Mutating a minibinder against an antibiotic biosynthesis monooxygenase

The target is an antibiotic biosynthesis monooxygenase from Actinomycetes.

Target sequence: MSAQTRLTLVMVADVAREGVETFQRYEAAVLPLLERHDGRLERRLRTADGQAEVHIVSFGSRAGYDAYIADPERADHRTLLEGVALTQRLLEVIDVGESRSYSSSIP

Starting binder sequence: SKIERARKKFYKKIKRLREKYKDNPEMLKAFDRAEELFEKNIGRPNTIIYLRLPDEPNSFYFDLGPGGDFSDEPPPLPI

In silico complex, binder last:
Amino acid sequence: MSAQTRLTLVMVADVAREGVETFQRYEAAVLPLLERHDGRLERRLRTADGQAEVHIVSFGSRAGYDAYIADPERADHRTLLEGVALTQRLLEVIDVGESRSYSSSIP
Amino acid sequence: SKIERARKKFYKKIKRLREKYKDNPEMLKAFDRAEELFEKNIGRPNTIIYLRLPDEPNSFYFDLGPGGDFSDEPPPLPI
């Protein structure tokens, strides 16, 4: 028996202004596929102008992540991004918790 | 420097693409945006620039990390 730790990823995307709507349509098509592969969208954050997004996503296992990446339905939706310039930064992260205290003072 | 070599590779490719798509204003605009994103992010590890090209089976991928270079094999988009 071993404890199960979810694989957690942070994605930061920058998308050109002209591609904001198209990128959001792409996301609407592919993010629902996460559940098929034991994935979960923990947070989805966007700047007011839509040109940057941060996603926190977890998978029950690396096999689920690999299956999501390889999902042919996800690949089919990538054609929506024709002519859209974007960057993606992907970080594999760990949850460091919130129990740390930086100050014990109380007025 | 590594960044100067990456810059030369990136802009050499963009120059070729601008000629190929010179009659396609939407793609010329996309190349302008790609250059802006490149300059904003060059040198950042774990980061790629992506631009899907029309009429091509391969997309435009450039690793923006310190050893920046083009790839024919796209890193998976996680989202």

All structures and binding effects here are computed rather than measured, so they may be mistaken.

The first step mutates the starting binder twice. For A30D with Y61A, predicted binding to the target is much lower. Binder position 30, in the second helix, rests against target G83 before and after, while position 61, in the second strand, has no steady target contact either way. Binder K29 also loses its packing on target E18. A carboxylate may be costly to desolvate beside G83, or the tyrosine may support the binder's fold; the two effects cannot be separated here.

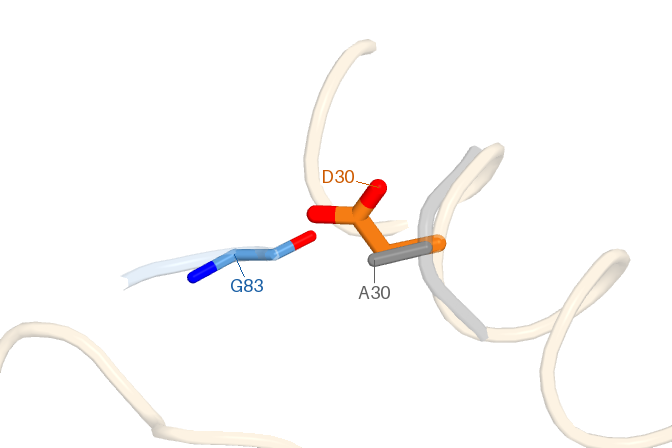
A30D beside target G83, with the old side chain gray, the new one orange and the target's residues blue. These views use one predicted model apiece and draw its polar contacts as dashes; only those that persist from model to model count as bonds in the text.

The starting design remains the incumbent, the best so far. Predicted consequence of I49Q: greatly weakened binding. The isoleucine, in the binder's first strand, packs against target T87, whereas with glutamine no reliable bound arrangement emerges. This suggests that the site needs a nonpolar side chain.

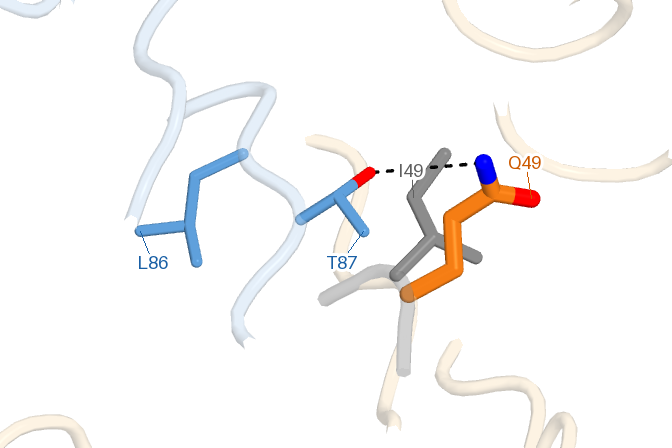
I49Q with target L86 and T87.

The complex formed by the target and the binder bearing A30N is likely looser than with the incumbent. Asparagine keeps alanine's contact with target G83 and adds a hydrogen bond to its backbone, while binder P76 loses one to target Q88. The new bond may not repay the cost of stripping water from an amide.

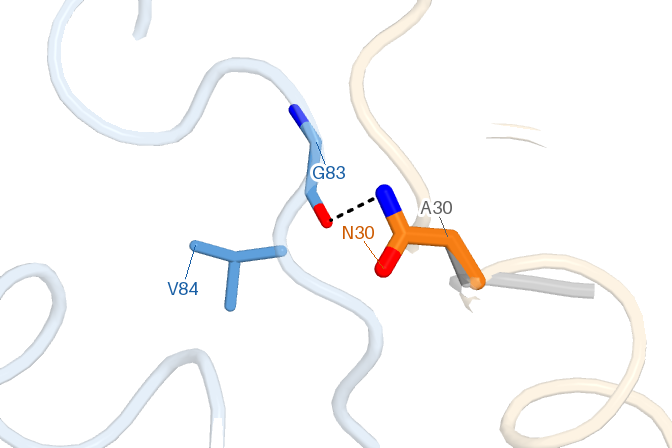
A30N with target G83 and V84.

Should the binder carry R33W, its affinity is expected to fall. In the second helix, arginine lies against target A16 and forms a salt bridge with target E18. Tryptophan touches target A16 and R17 and hydrogen-bonds to E18, which apparently does not make up for the lost charge pair.

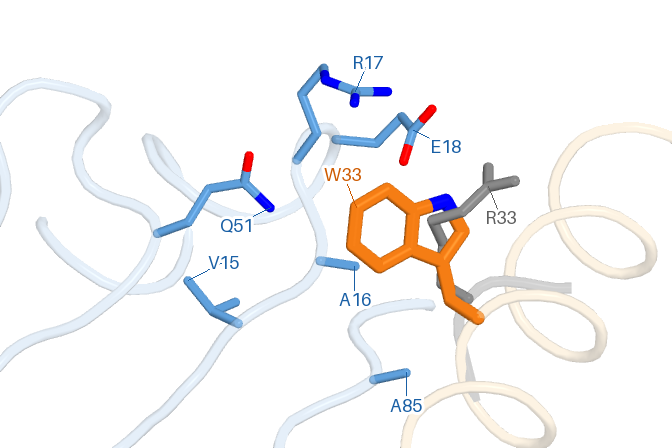
R33W among target residues including A16, R17 and E18.

R52H on the binder: predicted binding flat against the incumbent. Both versions of this first-strand residue touch target R78, T79, L81 and E82 and pair with the backbone of target G83, so arginine's positive charge seems dispensable. The incumbent stays, as it does after any tie.

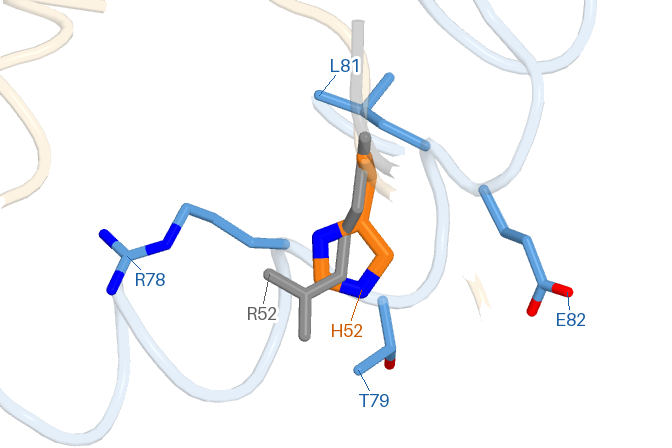
R52H with target R78, T79, L81 and E82.

For I79Q, modelled binding is steady. The binder's C-terminal isoleucine sits against target L31 and V57. Glutamine instead meets target M11 and H55, hydrogen-bonding to H55 and, through its backbone, to target R74. The tail seems able to trade one set of contacts for another.

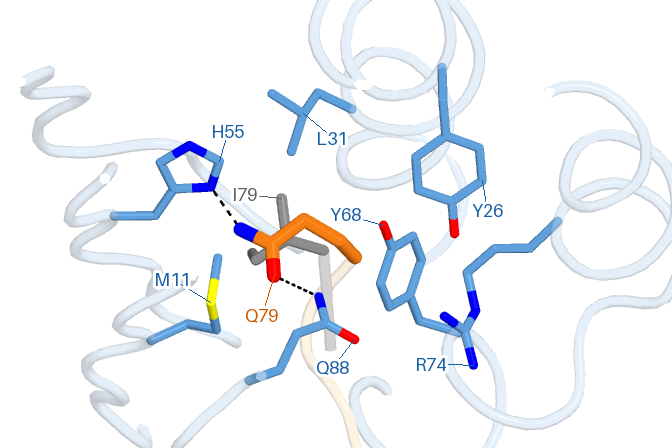
I79Q among target residues including M11, L31, H55 and R74.

Predicted consequence of L64M with L77N: preserved binding. Binder loop residue 64 goes from grazing target T87 to having no stable contact. In the tail, L77 lies against target Y26, R78 and Q88 and makes a backbone hydrogen bond to target R74, but asparagine keeps only the R78 contact. The contacts do not explain why this costs so little.

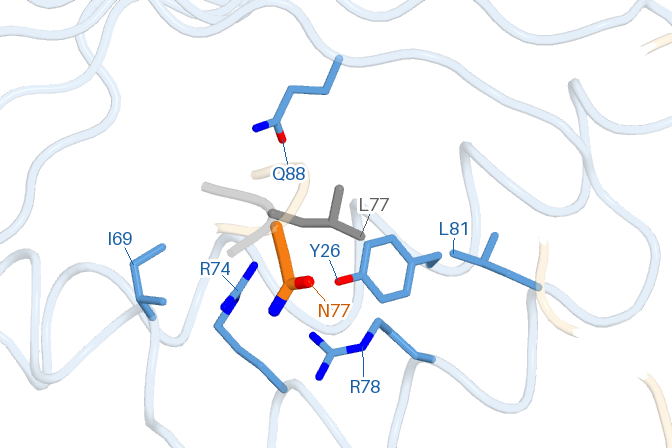
L77N among target residues including Y26, R74, R78 and Q88.

With A30P and I48V together, the complex is likely about as tight as the incumbent's. Proline touches target G83 as alanine does, and valine keeps the first strand's backbone hydrogen bond with target Q88. Both isoleucine and valine are beta-branched and suit strands, which may be why that pairing survives.

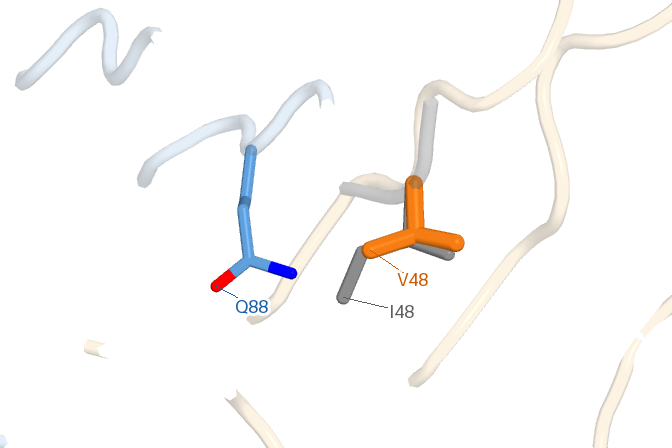
I48V beside target Q88.

Should the binder carry N46Q, its affinity is predicted to hold steady. Either amide in this loop rests on target L91, and the backbone pairs with target L90 in both cases. An extra methylene plausibly matters little to a main-chain bond.

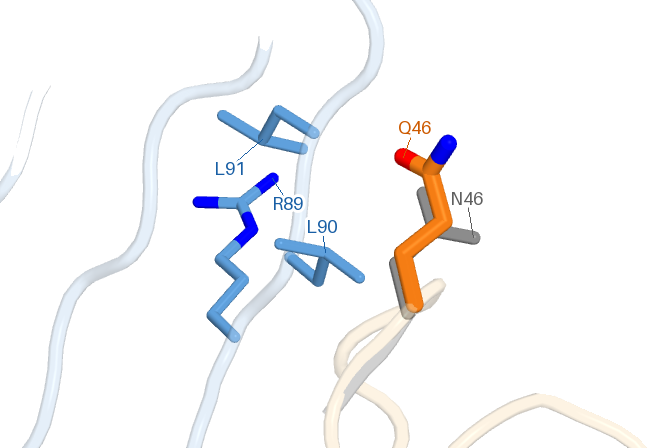
N46Q with target R89, L90 and L91.

R44Q on the binder: computed binding level with the incumbent. This loop arginine lies against target R89, putting two positive charges close together. Glutamine keeps the contact without the charge, so any repulsion appears minor or offset by something else.

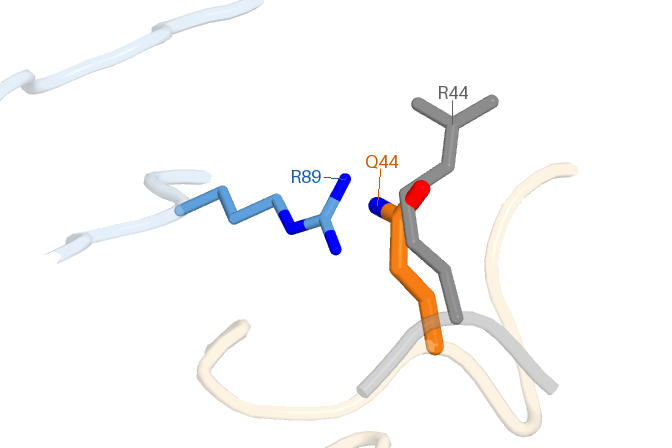
R44Q beside target R89.

For L51D, predicted binding is far lower. The first-strand leucine covers target G83, V84 and A85, while the aspartate variant cannot be placed on the target with confidence. That nonpolar stretch has no side chain to compensate a negative charge, which probably accounts for the loss.

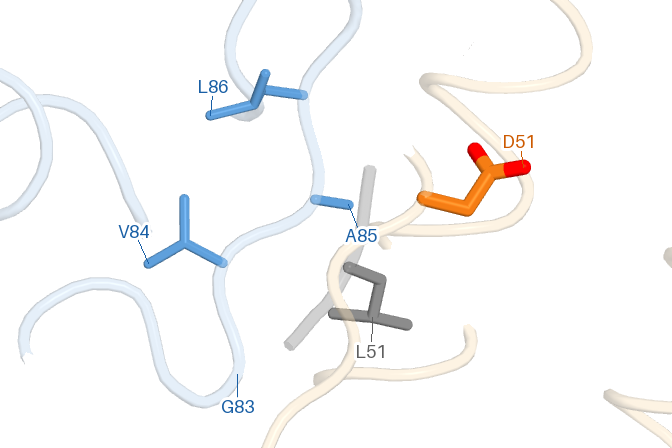
L51D laid onto the incumbent's pose, with target G83, V84, A85 and L86.

Expected consequence of T47D: sharply weakened binding. Threonine in the first strand sits against target R89. Although aspartate might look like a salt-bridge partner for it, no trustworthy complex is obtained. Aspartate's poor strand propensity may disrupt the neighboring backbone pairing.

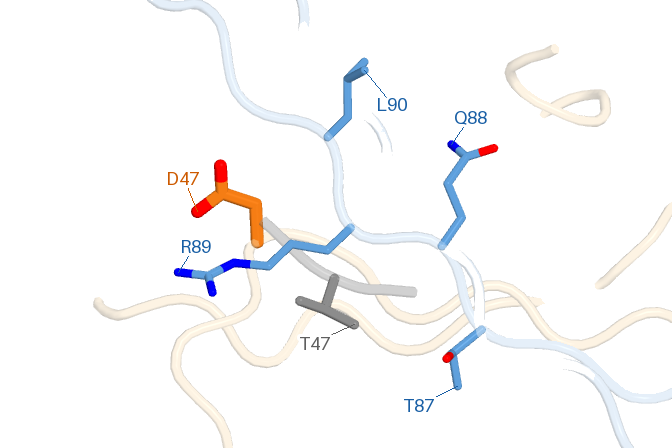
T47D laid onto the incumbent's pose, with target T87, Q88, R89 and L90.

The complex with the binder bearing A30L is likely tighter than with the incumbent. Alanine reaches only target G83, whereas leucine spans G83, V84 and A85, as binder L51 gives up the first two. Binder R52 gains a backbone bond with target V84, and binder N41 meets target T87. Given the asparagine result, nonpolar bulk seems to be what suits this patch. A30L is carried forward.

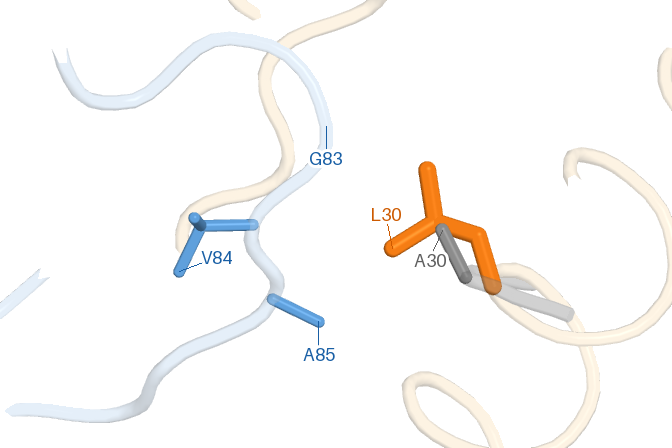
A30L with target G83, V84 and A85.

Should this new incumbent carry R52F, its affinity is predicted to rise. Arginine here touches target T79, L81 and E82; phenylalanine touches target R78, L81 and L86 and retains the backbone bonds with G83 and V84. Binder Y61 gains a hydrogen bond to target R78, though binder Y50 loses contact with R78 and L81. The ring probably suits the target's leucines better than a charged group does. R52F is kept.

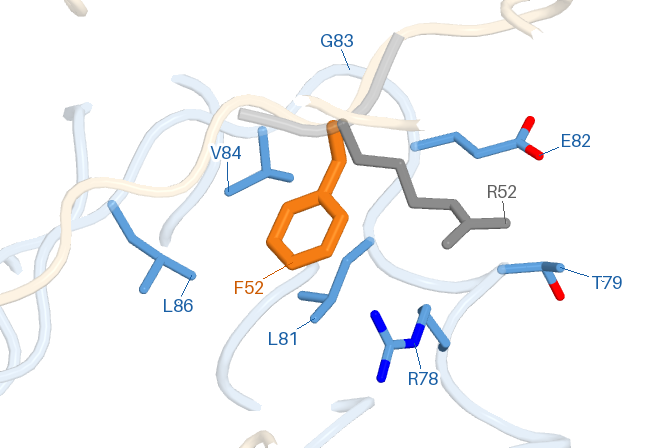
R52F among target residues including R78, L81, E82 and L86.

P45E with I49F on the binder: predicted binding up against the incumbent. Loop residue 45 keeps its backbone hydrogen bond to target R89, residue 49 still rests on target T87, and binder L37 gains contact with target A16. A larger nonpolar surface at 49 or a negative charge near R89 could help, but neither mutation is tested alone. Both join the incumbent.

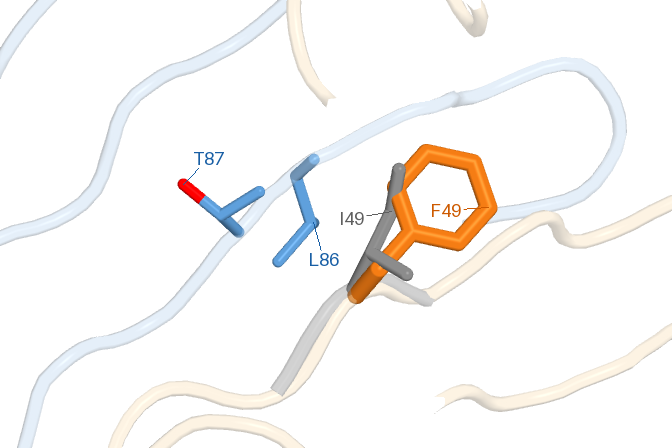
I49F with target L86 and T87.

For I79V, computed binding is steady. In this incumbent, the terminal isoleucine contacts target M11, Y68 and L90. Valine packs against only L90 but retains the backbone hydrogen bonds to target Y68 and Q88. As with glutamine, the exact side chain seems unimportant, and I79 stays.

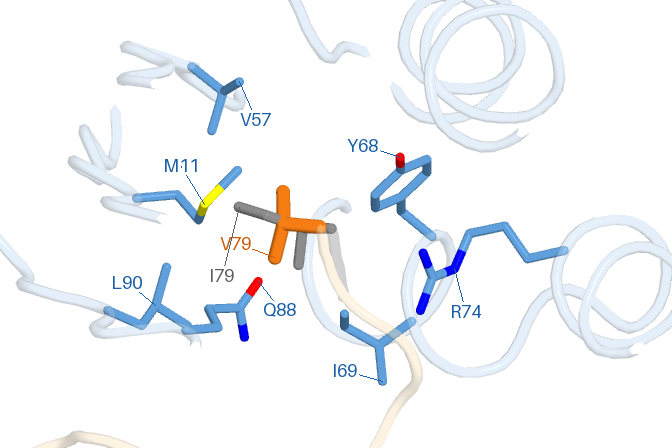
I79V among target residues including M11, Y68, Q88 and L90.

Predicted consequence of R44M: weakened binding. Like glutamine, methionine keeps the contact with target R89 and removes the like charge. Elsewhere, amid other shifts in the tail, hydrogen bonds from binder Y61 to target R78 and from binder P78 to target Y26 disappear. Position 44 may prefer a polar residue, although glutamine is tested on a different incumbent. R44 stays.

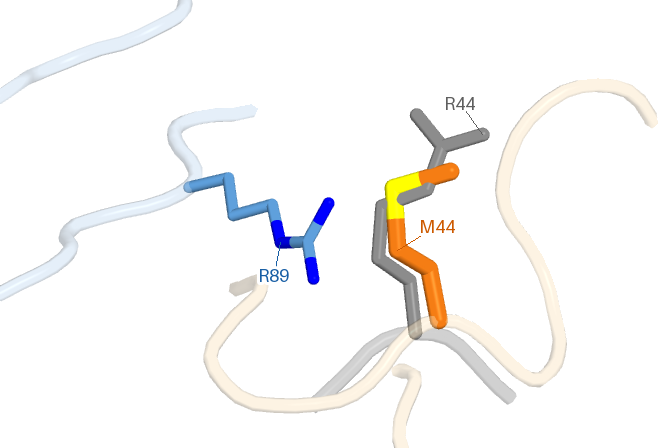
R44M beside target R89.

The complex with the binder bearing S59A is likely looser than with the incumbent. Serine and alanine alike only brush target R78, but binder E56 loses its salt bridge to that arginine, while binder P57 gains a backbone hydrogen bond to it. The hydroxyl may help hold this loop in a shape that presents E56. S59 stays.

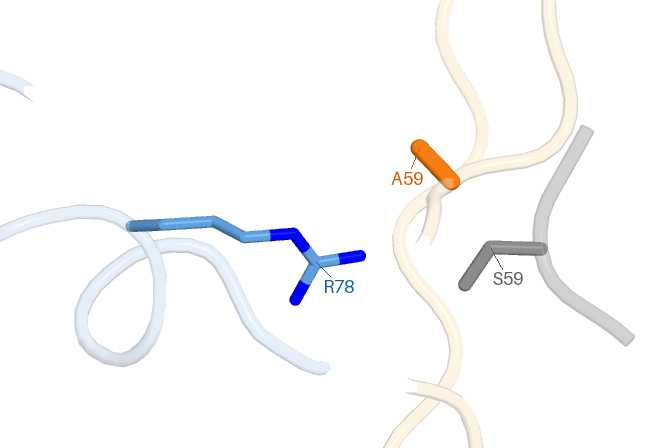
S59A beside target R78.

Should the binder carry F52I, its affinity is expected to hold steady. Isoleucine preserves the packing on target R78 and L81 and the backbone bonds with target G83 and V84, and also reaches target E82. Since histidine only matches arginine, hydrophobicity seems to count for more here than an aromatic ring. F52 stays.

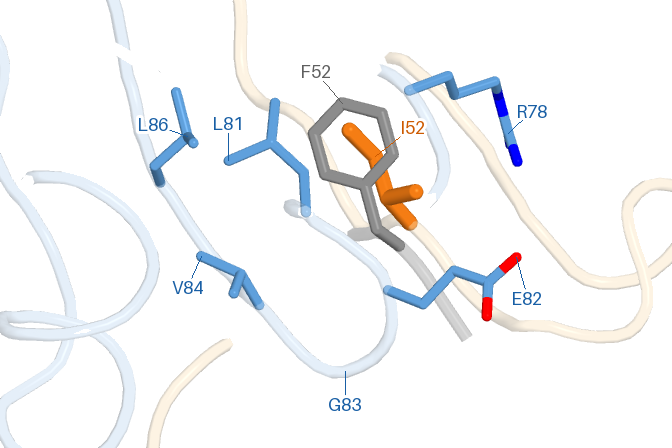
F52I among target residues including R78, L81 and E82.

The best design overall carries A30L, P45E, I49F and R52F. It is predicted to bind far better than the start, and its interface is modelled with confidence.

Final binder sequence: SKIERARKKFYKKIKRLREKYKDNPEMLKLFDRAEELFEKNIGRENTIFYLFLPDEPNSFYFDLGPGGDFSDEPPPLPI

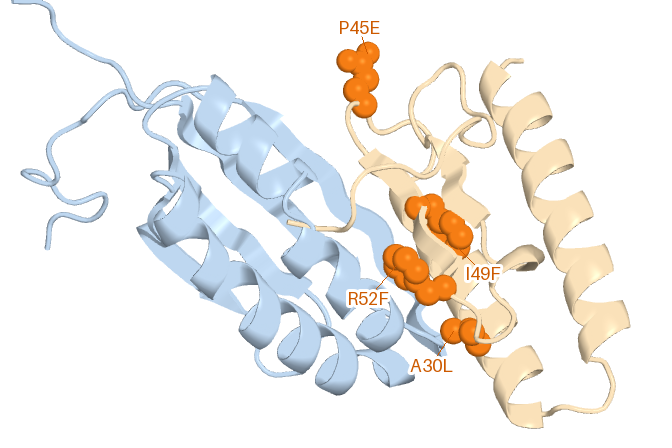
The whole final complex, with the target pale blue, the binder pale orange and the side chains that differ from the start as orange spheres.

The predictions favor a binder whose residues 46 to 52 pair backbone to backbone with the target stretch from G83 to L90. Along that segment they favor threonine at 47 against target R89, a hydrophobic residue at 49 against T87, leucine at 51 against A85, and phenylalanine or isoleucine at 52 against R78 and L81. From the binder's second helix, they favor leucine at 30 over target G83 and arginine at 33 paired with target E18. Serine at binder position 59 is worth keeping, possibly because it supports the salt bridge from binder E56 to target R78.

The binder's tail tolerates the changes tried at 77 and 79, and conservative swaps at 46 and 48 look neutral. What the predictions disfavor most is aspartate at 47 or 51 and glutamine at 49, along with the combination of A30D and Y61A. They also argue against a polar side chain at 30, tryptophan at 33 and methionine at 44.